# Mutating a nanobody against a Halanaerobiales protein

The target was a predicted metal-binding, possibly nucleic acid-binding protein from Halanaerobiales, or perhaps one domain of it.

Target sequence: MEIDLSRLEETGSHGKISRQVDFPDISFRHEKLETPSPFKLELDIYSTKDSFVFSGILEGEILLTCSRCLEKFLHGIKLKIDEELMKNEIDDLSRVDLTSNLVEDILLSLPIKPVCSEDCKGLCSVCGHNLNEGDCGCNRESIDPRLAKLKEFYDKQ

Starting nanobody, numbered sequentially along the chain: EVQLQASGGGLVQAGGSLRLSCAASRSTSGPYIMGWYRQAPGKQRELVASIGSLGYTIYPDSVKGRFAISRDNAENTVYLQMNSLKPEDTAVYYCNTAFGASQQFWGQGTQVTVSS

Predicted structure:
């Protein structure tokens, strides 16, 4: 996502942008994160003596995989954006790219272990059934009878 | 707070159709997710359909192809069209809105009963 700041170089200048932004290449821990719809970006841009200051809101939705049941679910994002770019670090004021800054803000906002619900029961460790759909009846502590005897030795010690 | 009221439930024979609606008392700013859930007696509440603010939909396999979720953002209303109903679809149906796992608002349920 590129922004033309050339009209705002003079100190004290103020601009606004309102646009939809696609993030086709979001990756987290080598996993591609799907963004099924464009994000909405609303920014105020202020030119200071040495920098451009960006203040606003980034809103959208991201498709996440539940860490307990592995089902996909929609996760809503509404982020306050506060970014600053130093003028001496910008090569071309007509083509300023904020994509990496916005992607970093999105990734920092994500839960470490996403869950579709706080009450999610996850998958059965024996048969893989989604326990939110009902109990499958498996004994999840069931082991080979020979291994059960070995466990009894450990439990007695 | 957002208040939600689900309606449109009833008794229907297998193979029939119903349309549920759920109106929210106010819009929330931002990209809230709307959904339909159901809970049969003795079972846990389960997701039936979910829809994002721009219309992306998610369905579990048990209802995919039979149920359709839609939303009217101007009326703050979400709908569930249920076709080819089976006795296994008998449950209380709830609507919700969500902004993350911890910020969810639930409506009162509406009973759907499918006779064989």

All structures and binding outcomes here were computed, and none was measured in an experiment.

## Trial 1: Val100 and Glu104

Valine in place of Gly100 and glutamate in place of Gln104 were flagged as probably binding more loosely than the starting nanobody, which remained the reference. The original CDR3 residues only grazed the target's His75 and Cys116, respectively. The variant had no reliable pose to explain the decline.

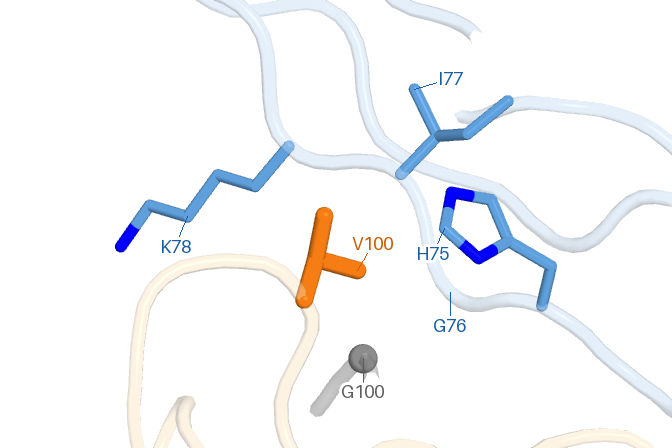
Val100 (orange) and the old residue (gray), overlaid on the earlier pose near the target's His75 and Gly76 (blue). Throughout, dashed lines are the polar contacts of just the one model drawn; a bond that most other predictions lack is treated as absent in the text.

## Trial 2: Leu52 and Asp53

Our model estimated that leucine in place of Gly52 and aspartate in place of Ser53 diminished binding, so both were discarded. In CDR2, Gly52 had brushed the target's Glu61 and Leu74, while Ser53 hydrogen-bonded to Glu61. No dependable pose emerged, but leucine may have crowded the site, or aspartate repelled the glutamate.

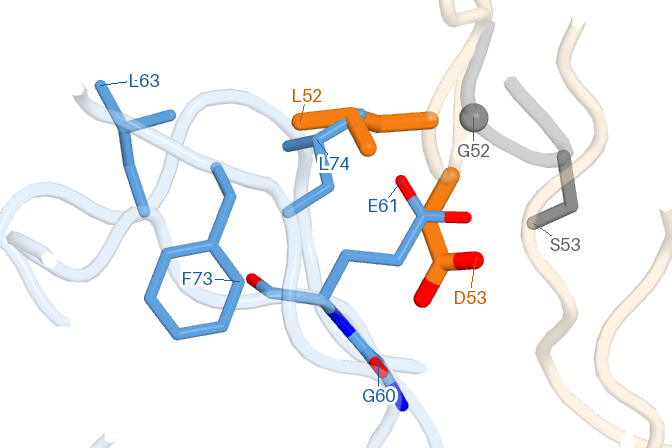
Leu52 and Asp53 overlaid on the earlier pose near the target's Glu61 and Leu74.

## Trial 3: Tyr54 and Arg98

With tyrosine in place of Leu54 and arginine in place of Ala98, predicted binding improved, and this became the reference. In CDR2, leucine had rested against the target's Ser37, whereas the larger tyrosine also reached Lys40 and Glu61. In CDR3, alanine had no lasting contact, but the long arginine hydrogen-bonded to the backbone of the target's Cys116. Either gain could have offset the hydrogen bond that the nanobody's Ser53 lost to the target's Glu61.

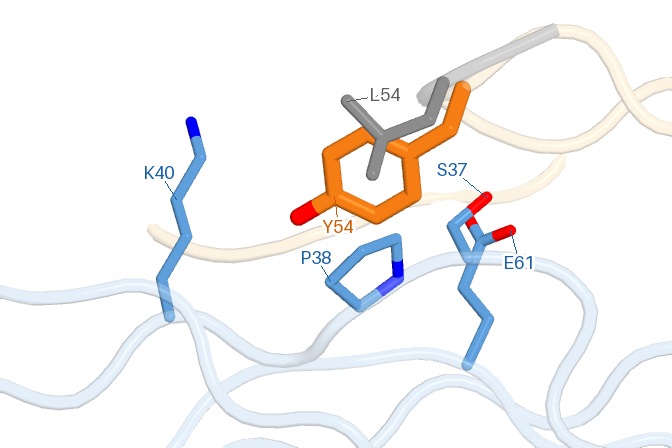
Tyrosine in place of Leu54, with the target's Ser37, Lys40 and Glu61.

## Trial 4: Val31 and Thr104

The computed guess for valine in place of Pro31 and threonine in place of Gln104 was roughly unchanged binding, and the reference stood. In CDR1, valine lay against the target's Glu59, Gly60 and Glu61, just as the similarly sized proline had. Threonine gave up only glutamine's faint contact with the target's Ser117 and Glu118.

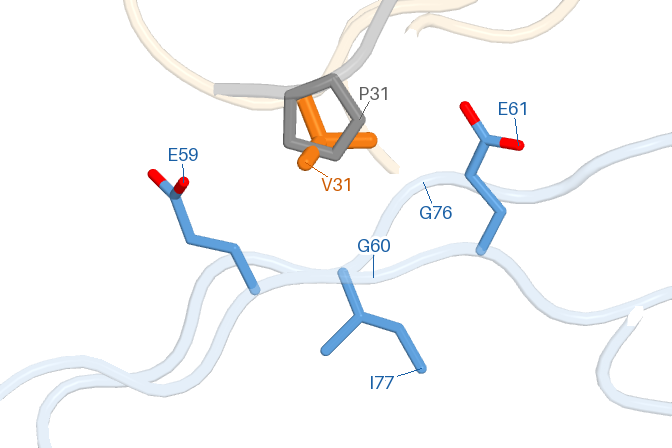
Valine in place of Pro31, with the target's Glu59, Gly60 and Glu61.

## Trial 5: Leu56 and Asp99

Leucine in place of Tyr56 and aspartate in place of Phe99 were flagged as probably far looser, and were dropped. Tyr56 in CDR2 had pressed against the target's Pro36 and Leu74, while Phe99 in CDR3 only skimmed its Lys78. Losing tyrosine's broad ring from that nonpolar patch was a plausible cause, though the variant's pose was uncertain.

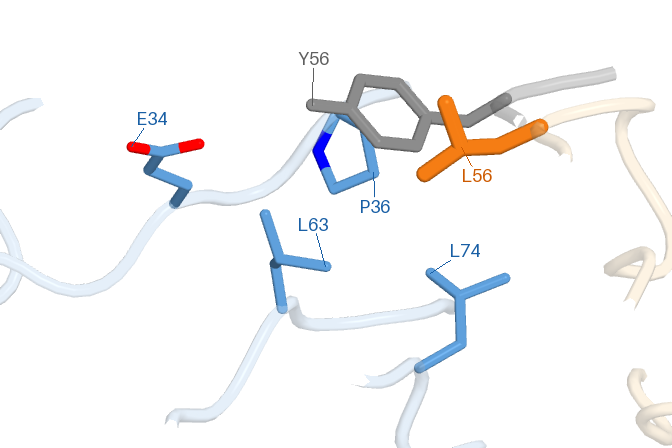
Leucine in place of Tyr56, with the target's Pro36, Leu63 and Leu74.

## Trial 6: Asp31 and Val101

Our model estimated that aspartate in place of Pro31 and valine in place of Ala101 greatly diminished binding, so neither was kept. Ala101 in CDR3 had scarcely met the target's His75, but Pro31 sat against its Glu59 and Glu61. Those acids may have repelled aspartate, although no trustworthy pose was available to check.

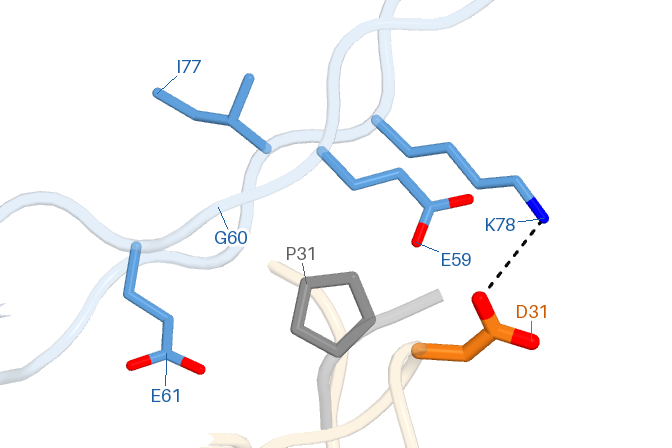
Aspartate in place of Pro31, with the target's Glu59, Gly60 and Glu61.

## Trial 7: Tyr53 and Leu54

With tyrosine in place of Ser53 and leucine in place of Tyr54, predicted binding weakened sharply, and the reference stayed. The variant could not be placed reliably. A bulky ring may have disturbed Ser53's backbone hydrogen bond to the target's Glu61, while restoring leucine presumably sacrificed Tyr54's reach to the target's Lys40 and Glu61.

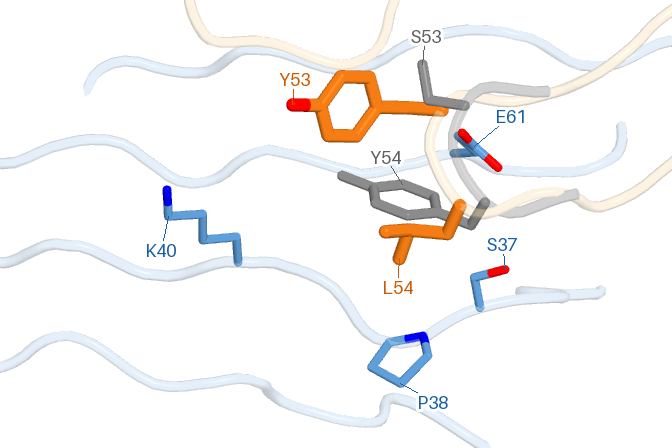
Tyr53 and Leu54 near the target's Ser37, Lys40 and Glu61.

## Trial 8: Tyr31 and Phe33

For tyrosine in place of Pro31 and phenylalanine in place of Ile33, the computed guess was much weaker binding, and both were set aside. These CDR1 positions had fitted against the target's Glu59 to Glu61 strand, with Ile33 also touching the target's Leu74. No convincing pose remained, perhaps because the site lacked room for two rings.

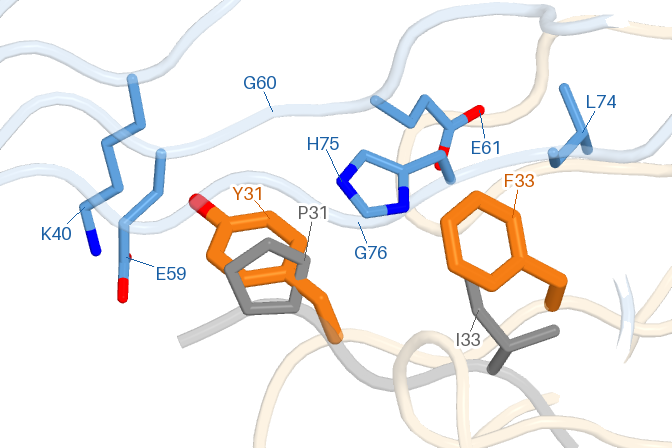
Tyr31 and Phe33 near the target's Glu59, Glu61 and Leu74.

## Trial 9: Gly31 and Asp100

Glycine in place of Pro31 and aspartate in place of Gly100 were flagged as probably indistinguishable from the reference in binding, and were not adopted. Glycine traded proline's packing for light contact with the target's Gly60, Gly76 and Ile77. Asp100, like its predecessor, grazed the target's His75.

The nanobody's Ser29 lost its hydrogen bond to the target's Lys78. Meanwhile, its Phe99 settled against the target's Gly76 and Ile77 and formed a backbone-to-backbone hydrogen bond with Gly76, apparently balancing the losses.

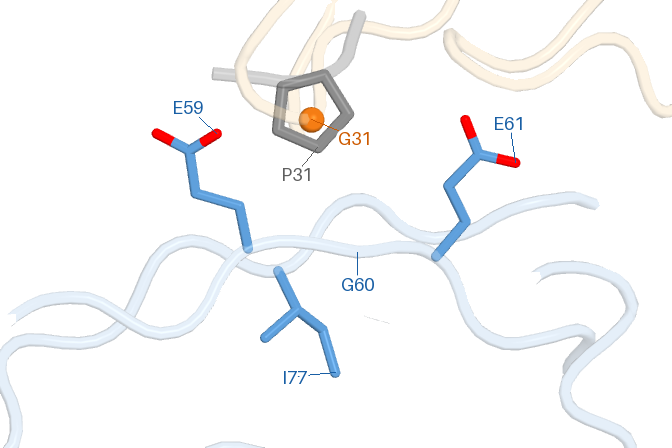
Glycine in place of Pro31, with the target's Glu59, Gly60, Glu61 and Ile77.

## Trial 10: Glu104

Our model estimated that glutamate in place of Gln104 greatly boosted binding, making this the reference. Glutamine had only brushed the target's Ser117 and Glu118. Glutamate packed against Ser117 and hydrogen-bonded to both it and the backbone of Glu118. A carboxylate is a strong hydrogen-bond acceptor, which seemingly outweighed the nearby negative charge of Glu118.

This lone mutation earned the credit. Its fate in trial 1, alongside Val100 in an earlier design, showed that a pair can conceal a useful change.

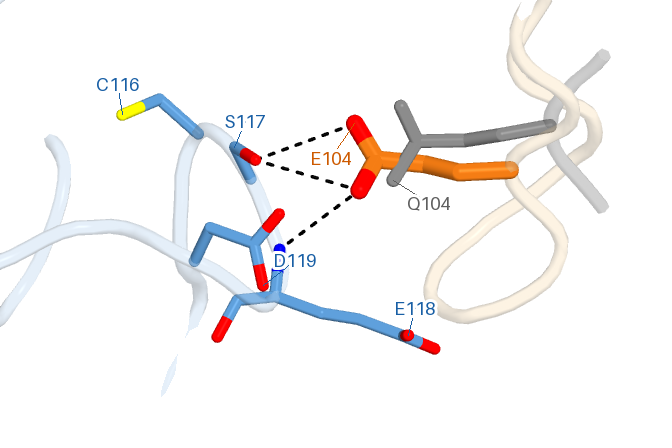
Glutamate in place of Gln104, with the target's Ser117 and Glu118.

## Trial 11: Ile28 and Val100

With isoleucine in place of Thr28 and valine in place of Gly100, predicted binding fell steeply, so neither was retained. Thr28 in CDR1 had no persistent target contact, and Gly100 only skimmed the target's His75 and Gly76. These contacts did not explain the loss, and the variant lacked a credible pose.

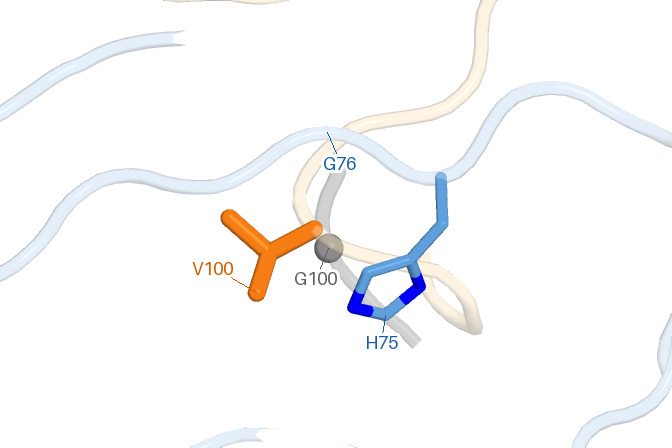
Valine in place of Gly100, with the target's His75 and Gly76.

## Trial 12: Asp29 and Asp99

The computed guess for aspartate in place of both Ser29 and Phe99 was little change in binding, leaving the reference intact. In CDR1, Asp29 replaced serine's hydrogen bond to the target's Lys78 with packing and a salt bridge. Position 99 had no stable contact before or after, and the nanobody's Ala101 lost its packing against the target's Pro111. Aspartate was thus tolerated at 99 here, adding to the suspicion on Leu56 in trial 5.

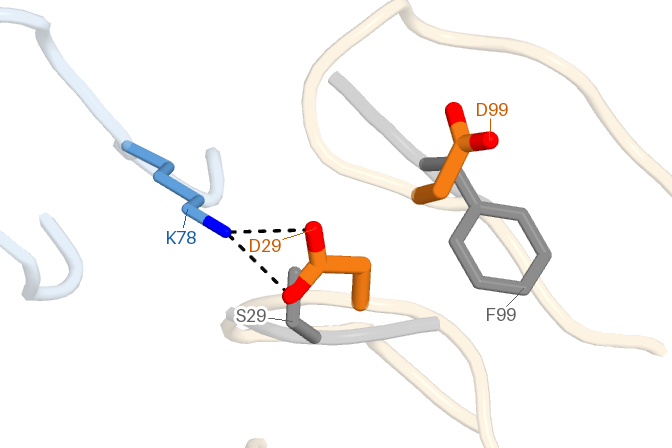
Asp29 and Asp99, with the target's Lys78.

## Trial 13: His30 and Lys104

Histidine in place of Gly30 and lysine in place of Glu104 were flagged as probably much looser, and were abandoned. Gly30 in CDR1 had lightly touched the target's Glu59 and Lys78. The new pose was unreliable, but lysine could not accept hydrogen bonds from the target's Ser117 and Glu118 backbone as glutamate could. Histidine might also have strained CDR1.

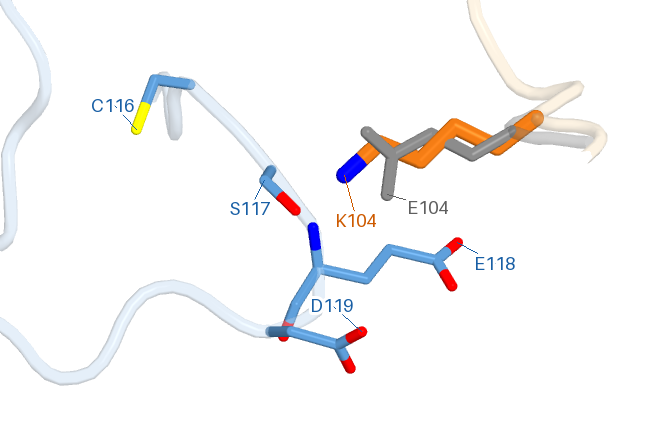
Lysine in place of Glu104, overlaid on the earlier pose near the target's Ser117 and Glu118.

## Trial 14: Asp99 and Val100

Our model estimated that aspartate in place of Phe99 and valine in place of Gly100 boosted binding, and this became the reference. Position 99 still made no lasting contact. Where glycine had grazed the target's His75 and Gly76, valine packed against Gly76 and Ile77, although the nanobody's Pro31 and Ala101 lost packing on the target's Ile77 and Pro111, respectively.

Valine suited that nonpolar surface, yet variants carrying it beside Phe99 had fared poorly in trials 1 and 11. Its benefit may have depended on the neighboring aspartate, but neither mutation was tested alone.

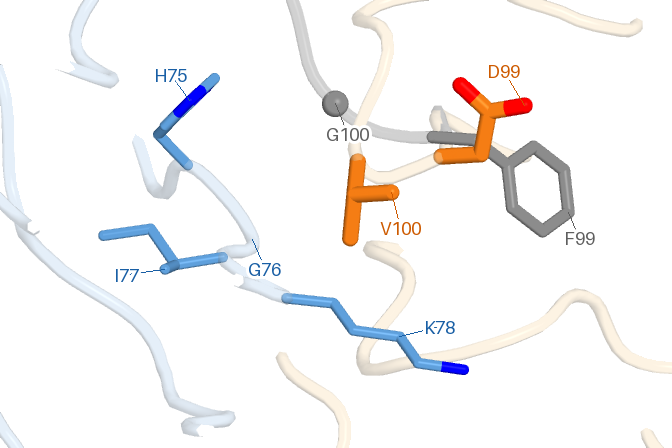
Asp99 and Val100 near the target's Gly76 and Ile77.

## Trial 15: Ser98 and Tyr102

With serine in place of Arg98 and tyrosine in place of Ser102, predicted binding weakened, and the reference held. Arg98 had lain against the target's Phe73 and hydrogen-bonded to its Val115 backbone, and the short serine kept neither contact. Also in CDR3, Tyr102 packed on the target's His75 and Pro111, where serine had only brushed His75, but this apparently did not compensate.

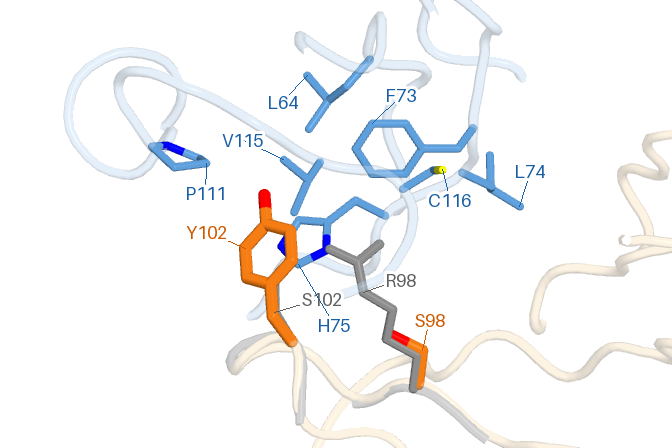
Ser98 and Tyr102 near the target's Phe73, His75, Pro111 and Val115.

## Trial 16: Gln30 and Asp58

For glutamine in place of Gly30 and aspartate in place of Ile58, the computed guess was far weaker binding, and both were discarded. Gly30 had only skimmed the target's Glu59 and Lys78, while Ile58 in CDR2 rested on its Phe73. No reliable pose resulted. A charge may have spoiled that hydrophobic contact, or CDR1 may have needed glycine's flexibility.

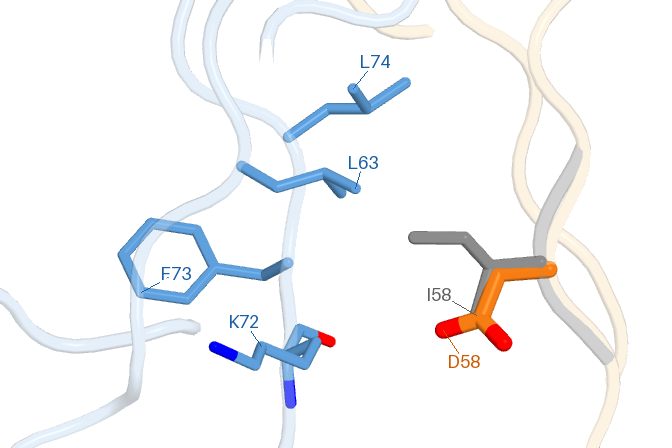
Aspartate in place of Ile58, overlaid on the earlier pose near the target's Phe73 and Leu74.

## The final design

The best design came from trial 14 and carried Tyr54, Arg98, Asp99, Val100 and Glu104. It had a confidently modelled interface and far stronger predicted binding than the starting nanobody.

Final sequence: EVQLQASGGGLVQAGGSLRLSCAASRSTSGPYIMGWYRQAPGKQRELVASIGSYGYTIYPDSVKGRFAISRDNAENTVYLQMNSLKPEDTAVYYCNTRDVASQEFWGQGTQVTVSS

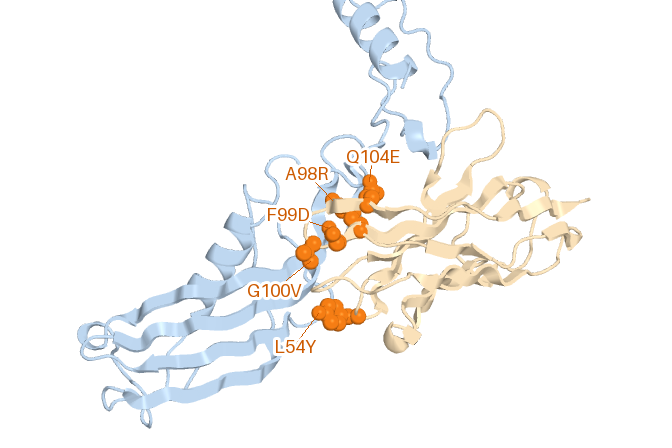
The final complex, with the target pale blue, the nanobody pale orange and the mutated side chains as orange spheres.

## What the predictions favored

The clearest preference was for glutamate at nanobody position 104, hydrogen-bonding to the target's loop at Ser117 and Glu118. Long Arg98 reached the same loop's backbone, and framework Arg45 formed a salt bridge with the target's Asp119.

The target's nonpolar surface around Phe73, Leu74 and Ile77 was covered by the nanobody's Ile33, Tyr56, Ile58 and Val100, the last favored only alongside Asp99. Near the target's Glu59 and Glu61, the predictions favored compact, uncharged residues at nanobody positions 31 and 53, with tyrosine at 54. Either serine or aspartate at 29 suited the target's Lys78.

Changes to avoid, each implicated only as part of a pair, were acids at nanobody positions 31, 53 or 58, added bulk at 30, 31, 33, 52 or 53, smaller side chains at 54, 56 or 98, and lysine at 104.